Engineer: The target is an HNH endonuclease domain protein from Clostridium: MCSCKDKRYKEEDKYKKDTKEKQFYSSEEWSIMRDKAKDKYKGIDIYSYYVLGIIEYGQTVHHIEPIKKNWNKRLDINNLIYLTESNHKKLHYRMDHGEEQEVIKELYELIKKFEKEMIN

The starting binder is a nanobody: EVQLVESGGGLVQPGGSLRLSCAASGFDFERYWMSWVRQAPGKGLEWVATINPLFGKKDYVDSVKGRFTISRDNAKKSLYLQMNSLRAEDTAVYYCARGTGFGFSIDYRGQGTLVTVSS

Predicted starting complex, target first:
């Protein structure tokens, strides 16, 4: 029984997914949504704001649900949050180390808080 | 270094008023959530009020709603607590605190100012 063919199919599938993701991040649609997410949050990292208790200005847009797991939410403004690079790295680390669902839930709660305060 | 210095405490009769002040230094006051917390004799620390820096939203523990008002002056780097209709159960040492006091750890607080509400 040859496992080398199974390994090749997995490597080819990964290559196709990585290329699709790379093309998405280079797309005009992503550029527009990145700017909209920044505008929605007034340039502020709301994790720093609500969790750390300080106004910090962000640098990157983070997909709350990763696009590899939920492609349909890649352009959904409600799946985007604006973060500092420091918080972005910390949250990615937690997501990669067994806390993915906890982080996703936490970030959605922060978005709900921000949207409620922005309306009122 | 971060410093928070409270003032304005004292002895007051029930139904009276006091205004507490907190002078902040050593950090960018205008960028932080600020809170008042208090400790009654023989009890643990209780969150009283918080004011956020972005929207100016004020939150209060239920027992002081309608009687206490938190405010801030970013130009003077000062936090205030206006306390009206004071009750005996408001007797406590009041602390100015950096942070929300309910959503994450307070990282700095002052030495406190004593408020005694007694006949």
């Amino acid at each position: 029984m040859c496992s080398c063919k199974d390994k090749r199919y997995k490597e080819e599938d990964k290559y196709k997914k990585d290329t699709k993701e790379k093309q998405f991040y280079s797309s005009e649609e992503w550029s527009i949504m990145r700017d909209k997410a920044k505008d929605k949050y007034k340039g502020i990292d709301i994790y720093s704001y609500y969790v750390l208790g300080i106004i910090e200005y962000g640098q990157t847009v983070h997909h709350i649900e990763p696009i590899k797991k939920n492609w349909n939410k890649r352009l959904d403004i409600n799946n985007l949050i604006y973060l500092t690079e420091s918080n972005h790295k910390k949250l990615h680390y937690r997501m990669d180390h067994g806390e993915e669902q906890e982080v996703i839930k936490e970030l959605y709660e922060l978005i709900k808080k921000f949207e409620k305060e922005m309306i009122n | 270094e971060v410093q928070l210095v409270e003032s304005g405490g004292g002895l007051v009769q029930p139904g009276g008023s006091l205004r507490l002040s907190c002078a902040a230094s050593g950090f960018d006051f205008e960028r932080y959530w600020m809170s008042w917390v208090r400790q009654a004799p023989g009890k643990g620390l209780e969150w009283v009020a918080t004011i956020n820096p972005l929207f100016g939203k004020k939150d209060y523990v239920d027992s002081v709603k309608g009687r206490f008002t938190i405010s801030r002056d970013n130009a003077k780097k000062s936090l205030y607590l206006q306390m009206n209709s004071l009750r005996a159960e408001d007797t406590a040492v009041y602390y100015c605190a950096r942070g929300t006091g309910f959503g994450f750890s307070i990282d700095y607080r002052g030495q406190g100012t004593l408020v005694t509400v007694s006949s």

Where do they meet?

Analyst: All structures and outcomes here are computed, not measured. Numbering is sequential along each chain, not by an antibody scheme. The binder's CDR1 lies against target Tyr49, Tyr50 and the loop from Gly53 to Ile55. Its CDR2 surrounds target Tyr49 and reaches Ile44, Phe114, Glu117 and Met118.

Engineer: The first round changes binder Arg31 to Trp and Trp33 to Met. What happens?

Analyst: Arg31 touches target Ile54 and hydrogen-bonds to Ile55, while Trp33 rests on Tyr49, Tyr50 and Gly53. The calculation strongly disfavors the pair, so the start remains our reference, the best design so far. No reliable pose emerges. Losing Trp33's hydrogen bond to the target Tyr49 backbone may matter, but either mutation could be responsible.

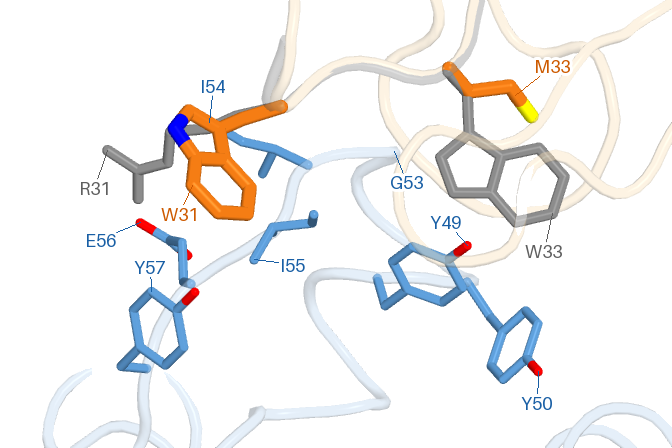
Arg31 to Trp and Trp33 to Met, with old side chains gray, new ones orange, and target residues, including Tyr49 and Ile55, blue. In every panel, a dashed line is a polar contact in that particular model; the discussion ignores those that don't recur across predictions.

Engineer: What about Gly103 to Asn, in CDR3?

Analyst: The glycine has no stable contact with the target. Predicted affinity is essentially unchanged, and the reference stays. Asparagine finds no partner either, which probably explains it.

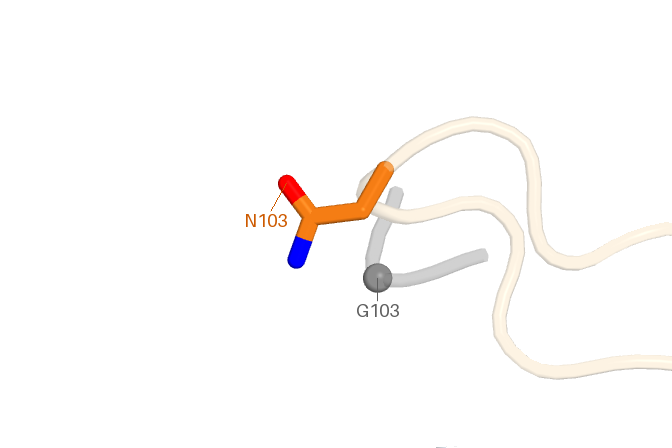
Gly103 to Asn, with no target residue nearby.

Engineer: And Leu54 to Val, in CDR2?

Analyst: Leu54 nestles against target Ile44 and Tyr49. Valine is expected to reduce affinity sharply and is dropped. The model cannot place this variant confidently; perhaps the shorter, beta-branched side chain fits that hydrophobic patch poorly.

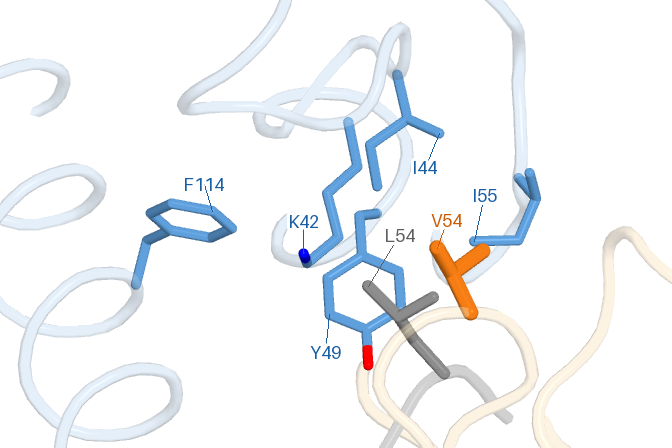
Leu54 to Val, beside target Ile44 and Tyr49.

Engineer: How does Glu30 to Gly fare in CDR1?

Analyst: Glu30 only grazes target Ile55. By the model, the variant is far less likely to bind, so glutamate stays. The pose becomes uncertain, which so slight a contact doesn't explain. Glycine might make the loop too flexible.

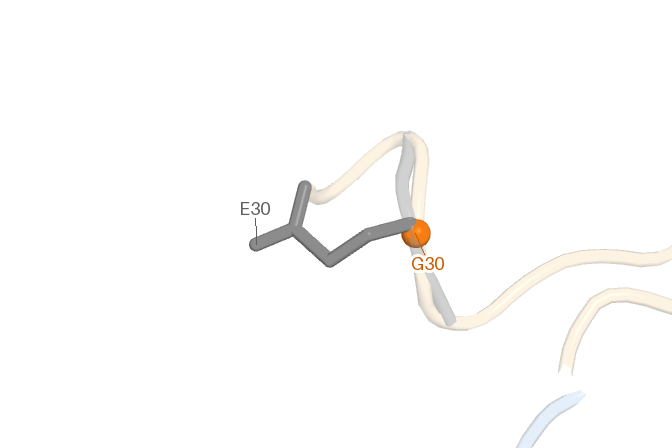
Glu30 to Gly, with no target residue close enough to show.

Engineer: What does Phe102 to Tyr do?

Analyst: This CDR3 phenylalanine makes no lasting target contact. The mutation is favored by the calculation and enters the reference. Tyrosine adds a hydroxyl but no steady contact, leaving the gain unexplained.

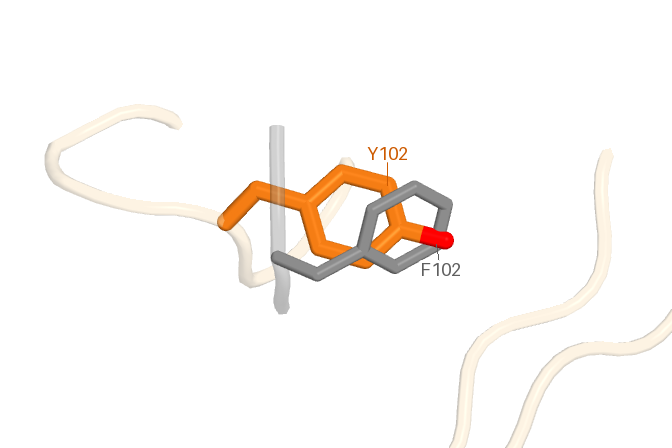
Phe102 to Tyr, without neighboring target residues.

Engineer: Suppose we pair Asn52 to Val with Leu54 to Trp.

Analyst: In CDR2, Asn52 hydrogen-bonds to target Tyr49, and Leu54 touches Ile44, Tyr49 and Ile55. Expected affinity falls steeply, and neither mutation is kept. There is no dependable pose. Valine's side chain cannot hydrogen-bond and tryptophan may crowd the patch, but their effects aren't separable.

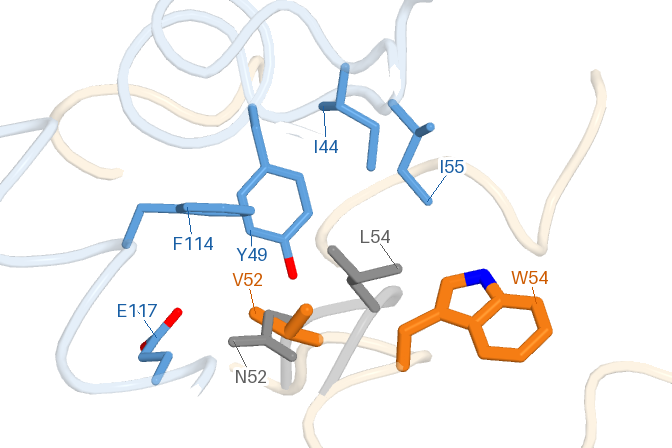
Asn52 to Val and Leu54 to Trp, near target Ile44, Tyr49 and Ile55.

Engineer: And Asn52 to Gln with Gly103 to Asn?

Analyst: Asn52 has that bond to target Tyr49, while Gly103 has no regular partner. This pair is expected to enhance affinity and becomes the reference. Gln52 keeps the bond and adds one to target Glu117; Asn103 stays unengaged. Binder Tyr102 also now touches target Tyr50 and Lys113, with a backbone hydrogen bond to Tyr50. Since Asn103 alone was neutral earlier, glutamine's longer reach is the likelier cause.

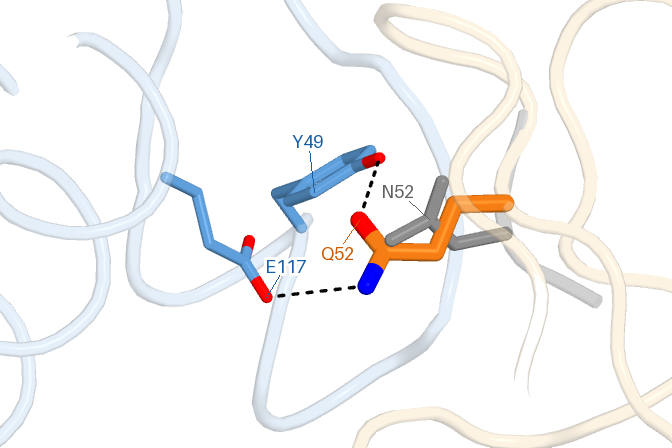
Asn52 to Gln, with target Tyr49 and Glu117.

Engineer: What comes of Tyr32 to Met plus Trp33 to Val?

Analyst: In CDR1, Tyr32 leans on target Ile54, and Trp33 spans Tyr49, Tyr50 and Gly53. The combination is heavily disfavored by the calculation and discarded. No convincing complex forms in the model. Valine probably cannot replace the broad indole ring, though methionine may contribute too.

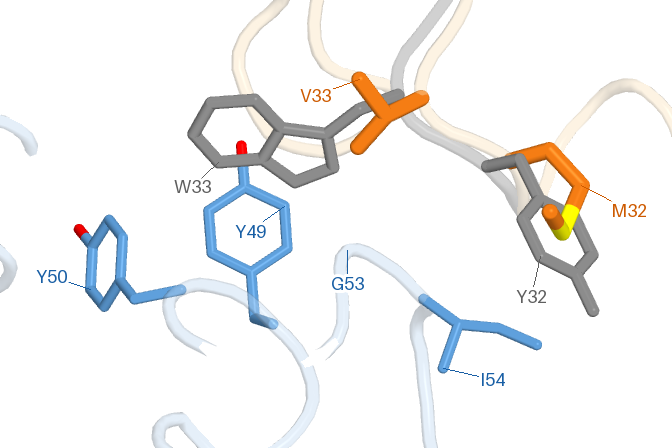
Tyr32 to Met and Trp33 to Val, facing target Tyr49, Tyr50, Gly53 and Ile54.

Engineer: How about Phe104 to Asn, in CDR3?

Analyst: Phe104 has no persistent hold on the target. The variant is about as likely to bind, by the model, so the reference stands. Asparagine is equally unattached, suggesting the interface doesn't need this ring.

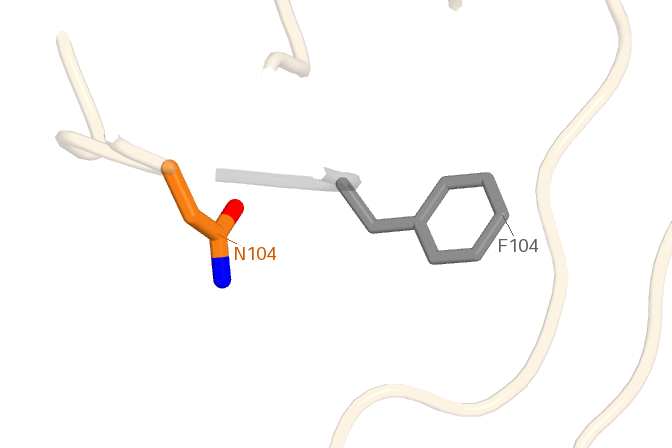
Phe104 to Asn, with no target residue in range.

Engineer: And Lys57 to Tyr, in CDR2?

Analyst: Lys57 lies against target Glu117. Computed affinity holds level, and lysine is retained. Tyrosine touches the same glutamate and hydrogen-bonds to its backbone, plausibly an even trade for lysine's positive charge.

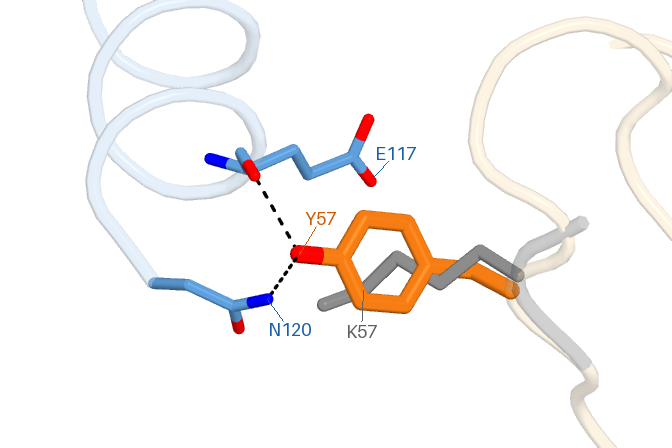
Lys57 to Tyr, near target Glu117 and Asn120.

Engineer: This round combines Tyr32 to Ser and Tyr102 to Glu. What follows?

Analyst: Tyr32 contacts target Ile54, and Tyr102 contacts Tyr50 and Lys113. Binding becomes much less likely in the model, so both tyrosines stay. The placement is unreliable. Serine may be too small to cover Ile54, or the added charge may be unwelcome.

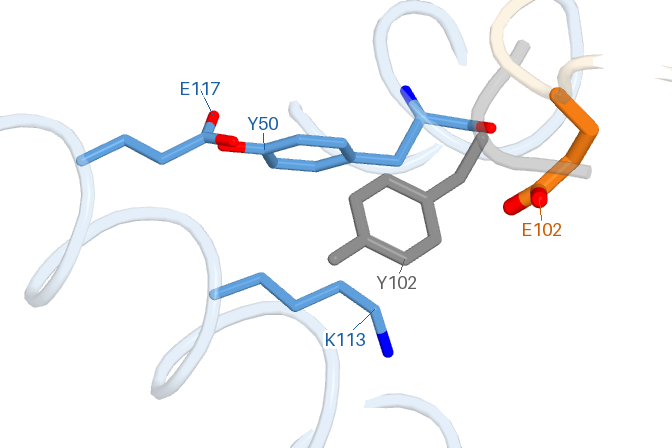
Tyr102 to Glu, with target Tyr50, Lys113 and Glu117.

Engineer: What about Trp33 to Asn alone?

Analyst: Trp33 covers target Tyr49, Tyr50 and Gly53, hydrogen-bonding to the backbones of Tyr49 and Gly53. The mutation is expected to reduce affinity greatly and is rejected. With no trustworthy pose left after this single change, the large aromatic side chain looks like an anchor.

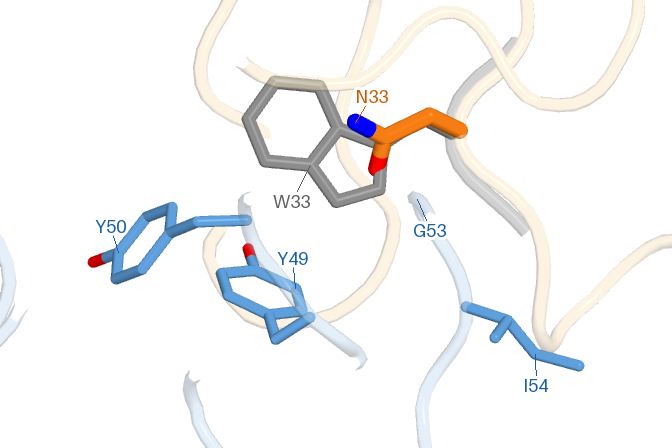
Trp33 to Asn, beside target Tyr49, Tyr50 and Gly53.

Engineer: And Tyr102 to Leu?

Analyst: Tyr102 sits against target Tyr50 and Lys113, with its backbone bond to Tyr50. The calculation favors leucine, which joins the reference. Leu102 keeps none of those contacts steadily, so they seem dispensable and don't explain the gain. An effect on CDR3's shape is possible.

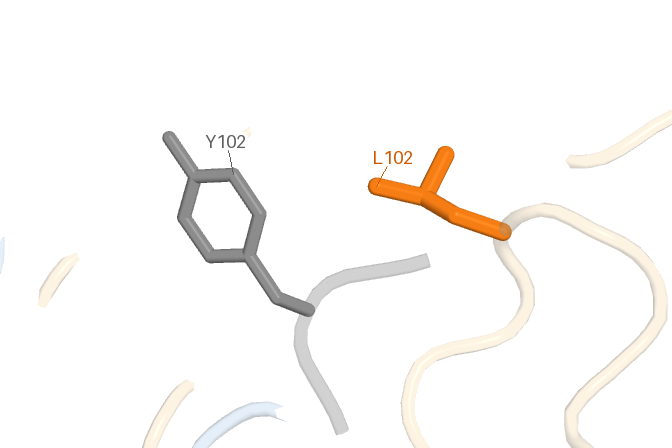
Tyr102 to Leu, with no target residue close by.

Engineer: Where does Glu30 to Ser land?

Analyst: Glu30 still just brushes target Ile55. The calculation is indifferent, and the reference is unchanged. Serine brushes it too, so the charge appears unnecessary, consistent with glycine's problem being flexibility.

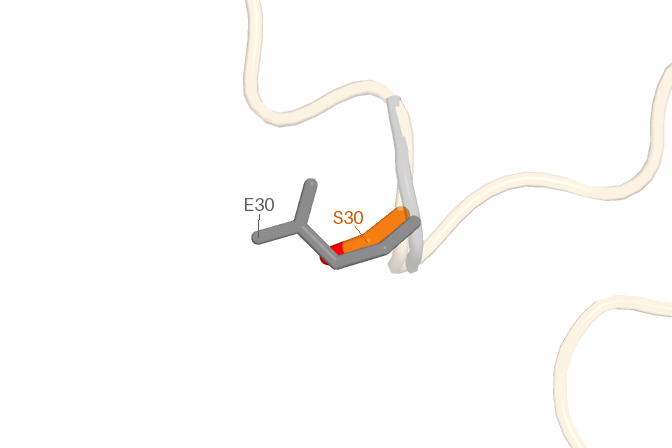
Glu30 to Ser, with no target residue near enough to draw.

Engineer: What happens with Tyr32 to Gln?

Analyst: The ring rests on target Ile54. Predicted affinity barely moves, and tyrosine stays. Glutamine instead hydrogen-bonds to the target Gly53 backbone, which may offset the lost packing.

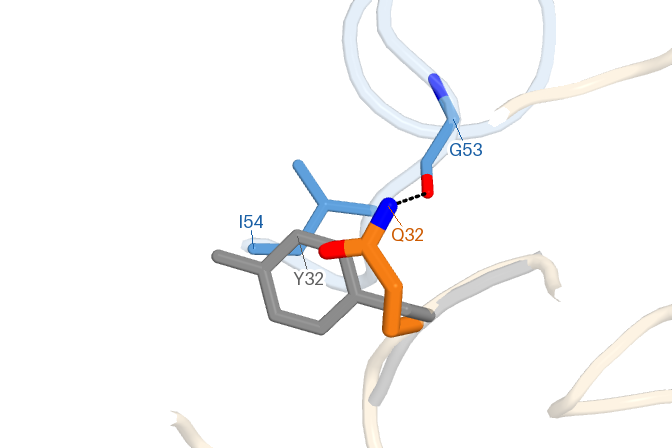
Tyr32 to Gln, next to target Gly53 and Ile54.

Engineer: And Tyr32 to Lys with Gln52 to Asn?

Analyst: Tyr32 meets target Ile54, while Gln52 bridges Tyr49 and Glu117. The pair is strongly disfavored by the calculation and set aside. No clear pose remains. Shortening Gln52 probably costs the Glu117 bond, but earlier designs docked with Asn52, so lysine's charge beside hydrophobic Ile54 is also suspect.

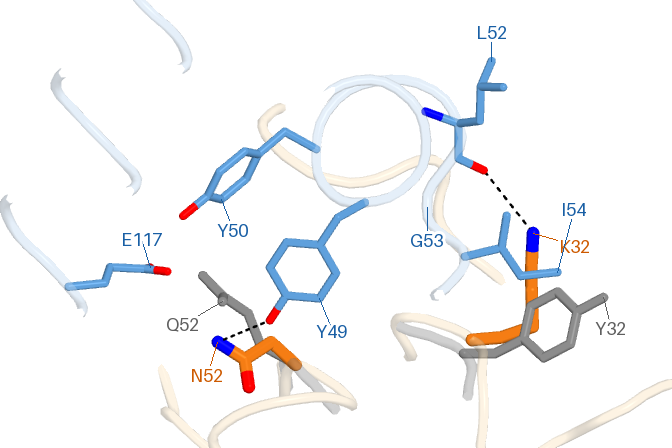
Tyr32 to Lys and Gln52 to Asn, near target Tyr49, Ile54 and Glu117.

Engineer: Which design is best overall?

Analyst: The one carrying Asn52 to Gln, Phe102 to Leu and Gly103 to Asn, which the model finds far more likely to bind than the start: EVQLVESGGGLVQPGGSLRLSCAASGFDFERYWMSWVRQAPGKGLEWVATIQPLFGKKDYVDSVKGRFTISRDNAKKSLYLQMNSLRAEDTAVYYCARGTGLNFSIDYRGQGTLVTVSS

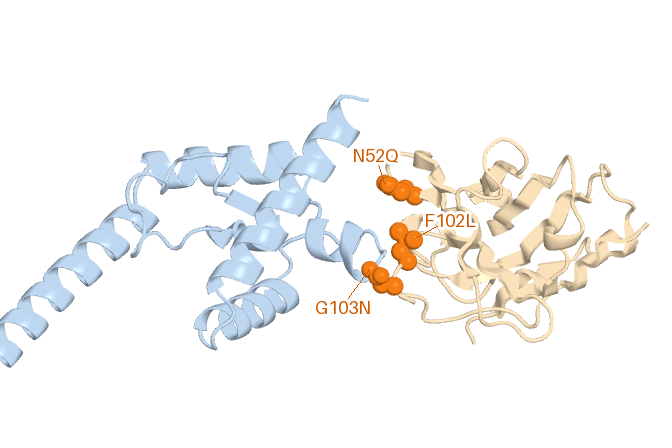
The final complex, with the target pale blue, the binder pale orange and the changed side chains as orange spheres.

Engineer: So what does this target want from a binder?

Analyst: The predictions favor an interface carried by CDR1 and CDR2 around target Tyr49. On the binder, that means a large aromatic at 33, leucine at 54, and probably glutamine at 52, long enough to link target Tyr49 and Glu117. In the confidently modelled final complex, binder Arg31 also hydrogen-bonds to the target Ile55 backbone, while binder Pro53 and Phe55 supply hydrophobic packing, though none was varied alone.

Binder position 32 accepts tyrosine or glutamine, and 57 lysine or tyrosine. Leucine is preferred at 102, for reasons the contacts don't reveal. The predictions argue against shrinking Trp33 or Leu54 and against glycine at 30. Methionine, serine and lysine at 32 deserve caution, although each was disfavored only alongside another mutation.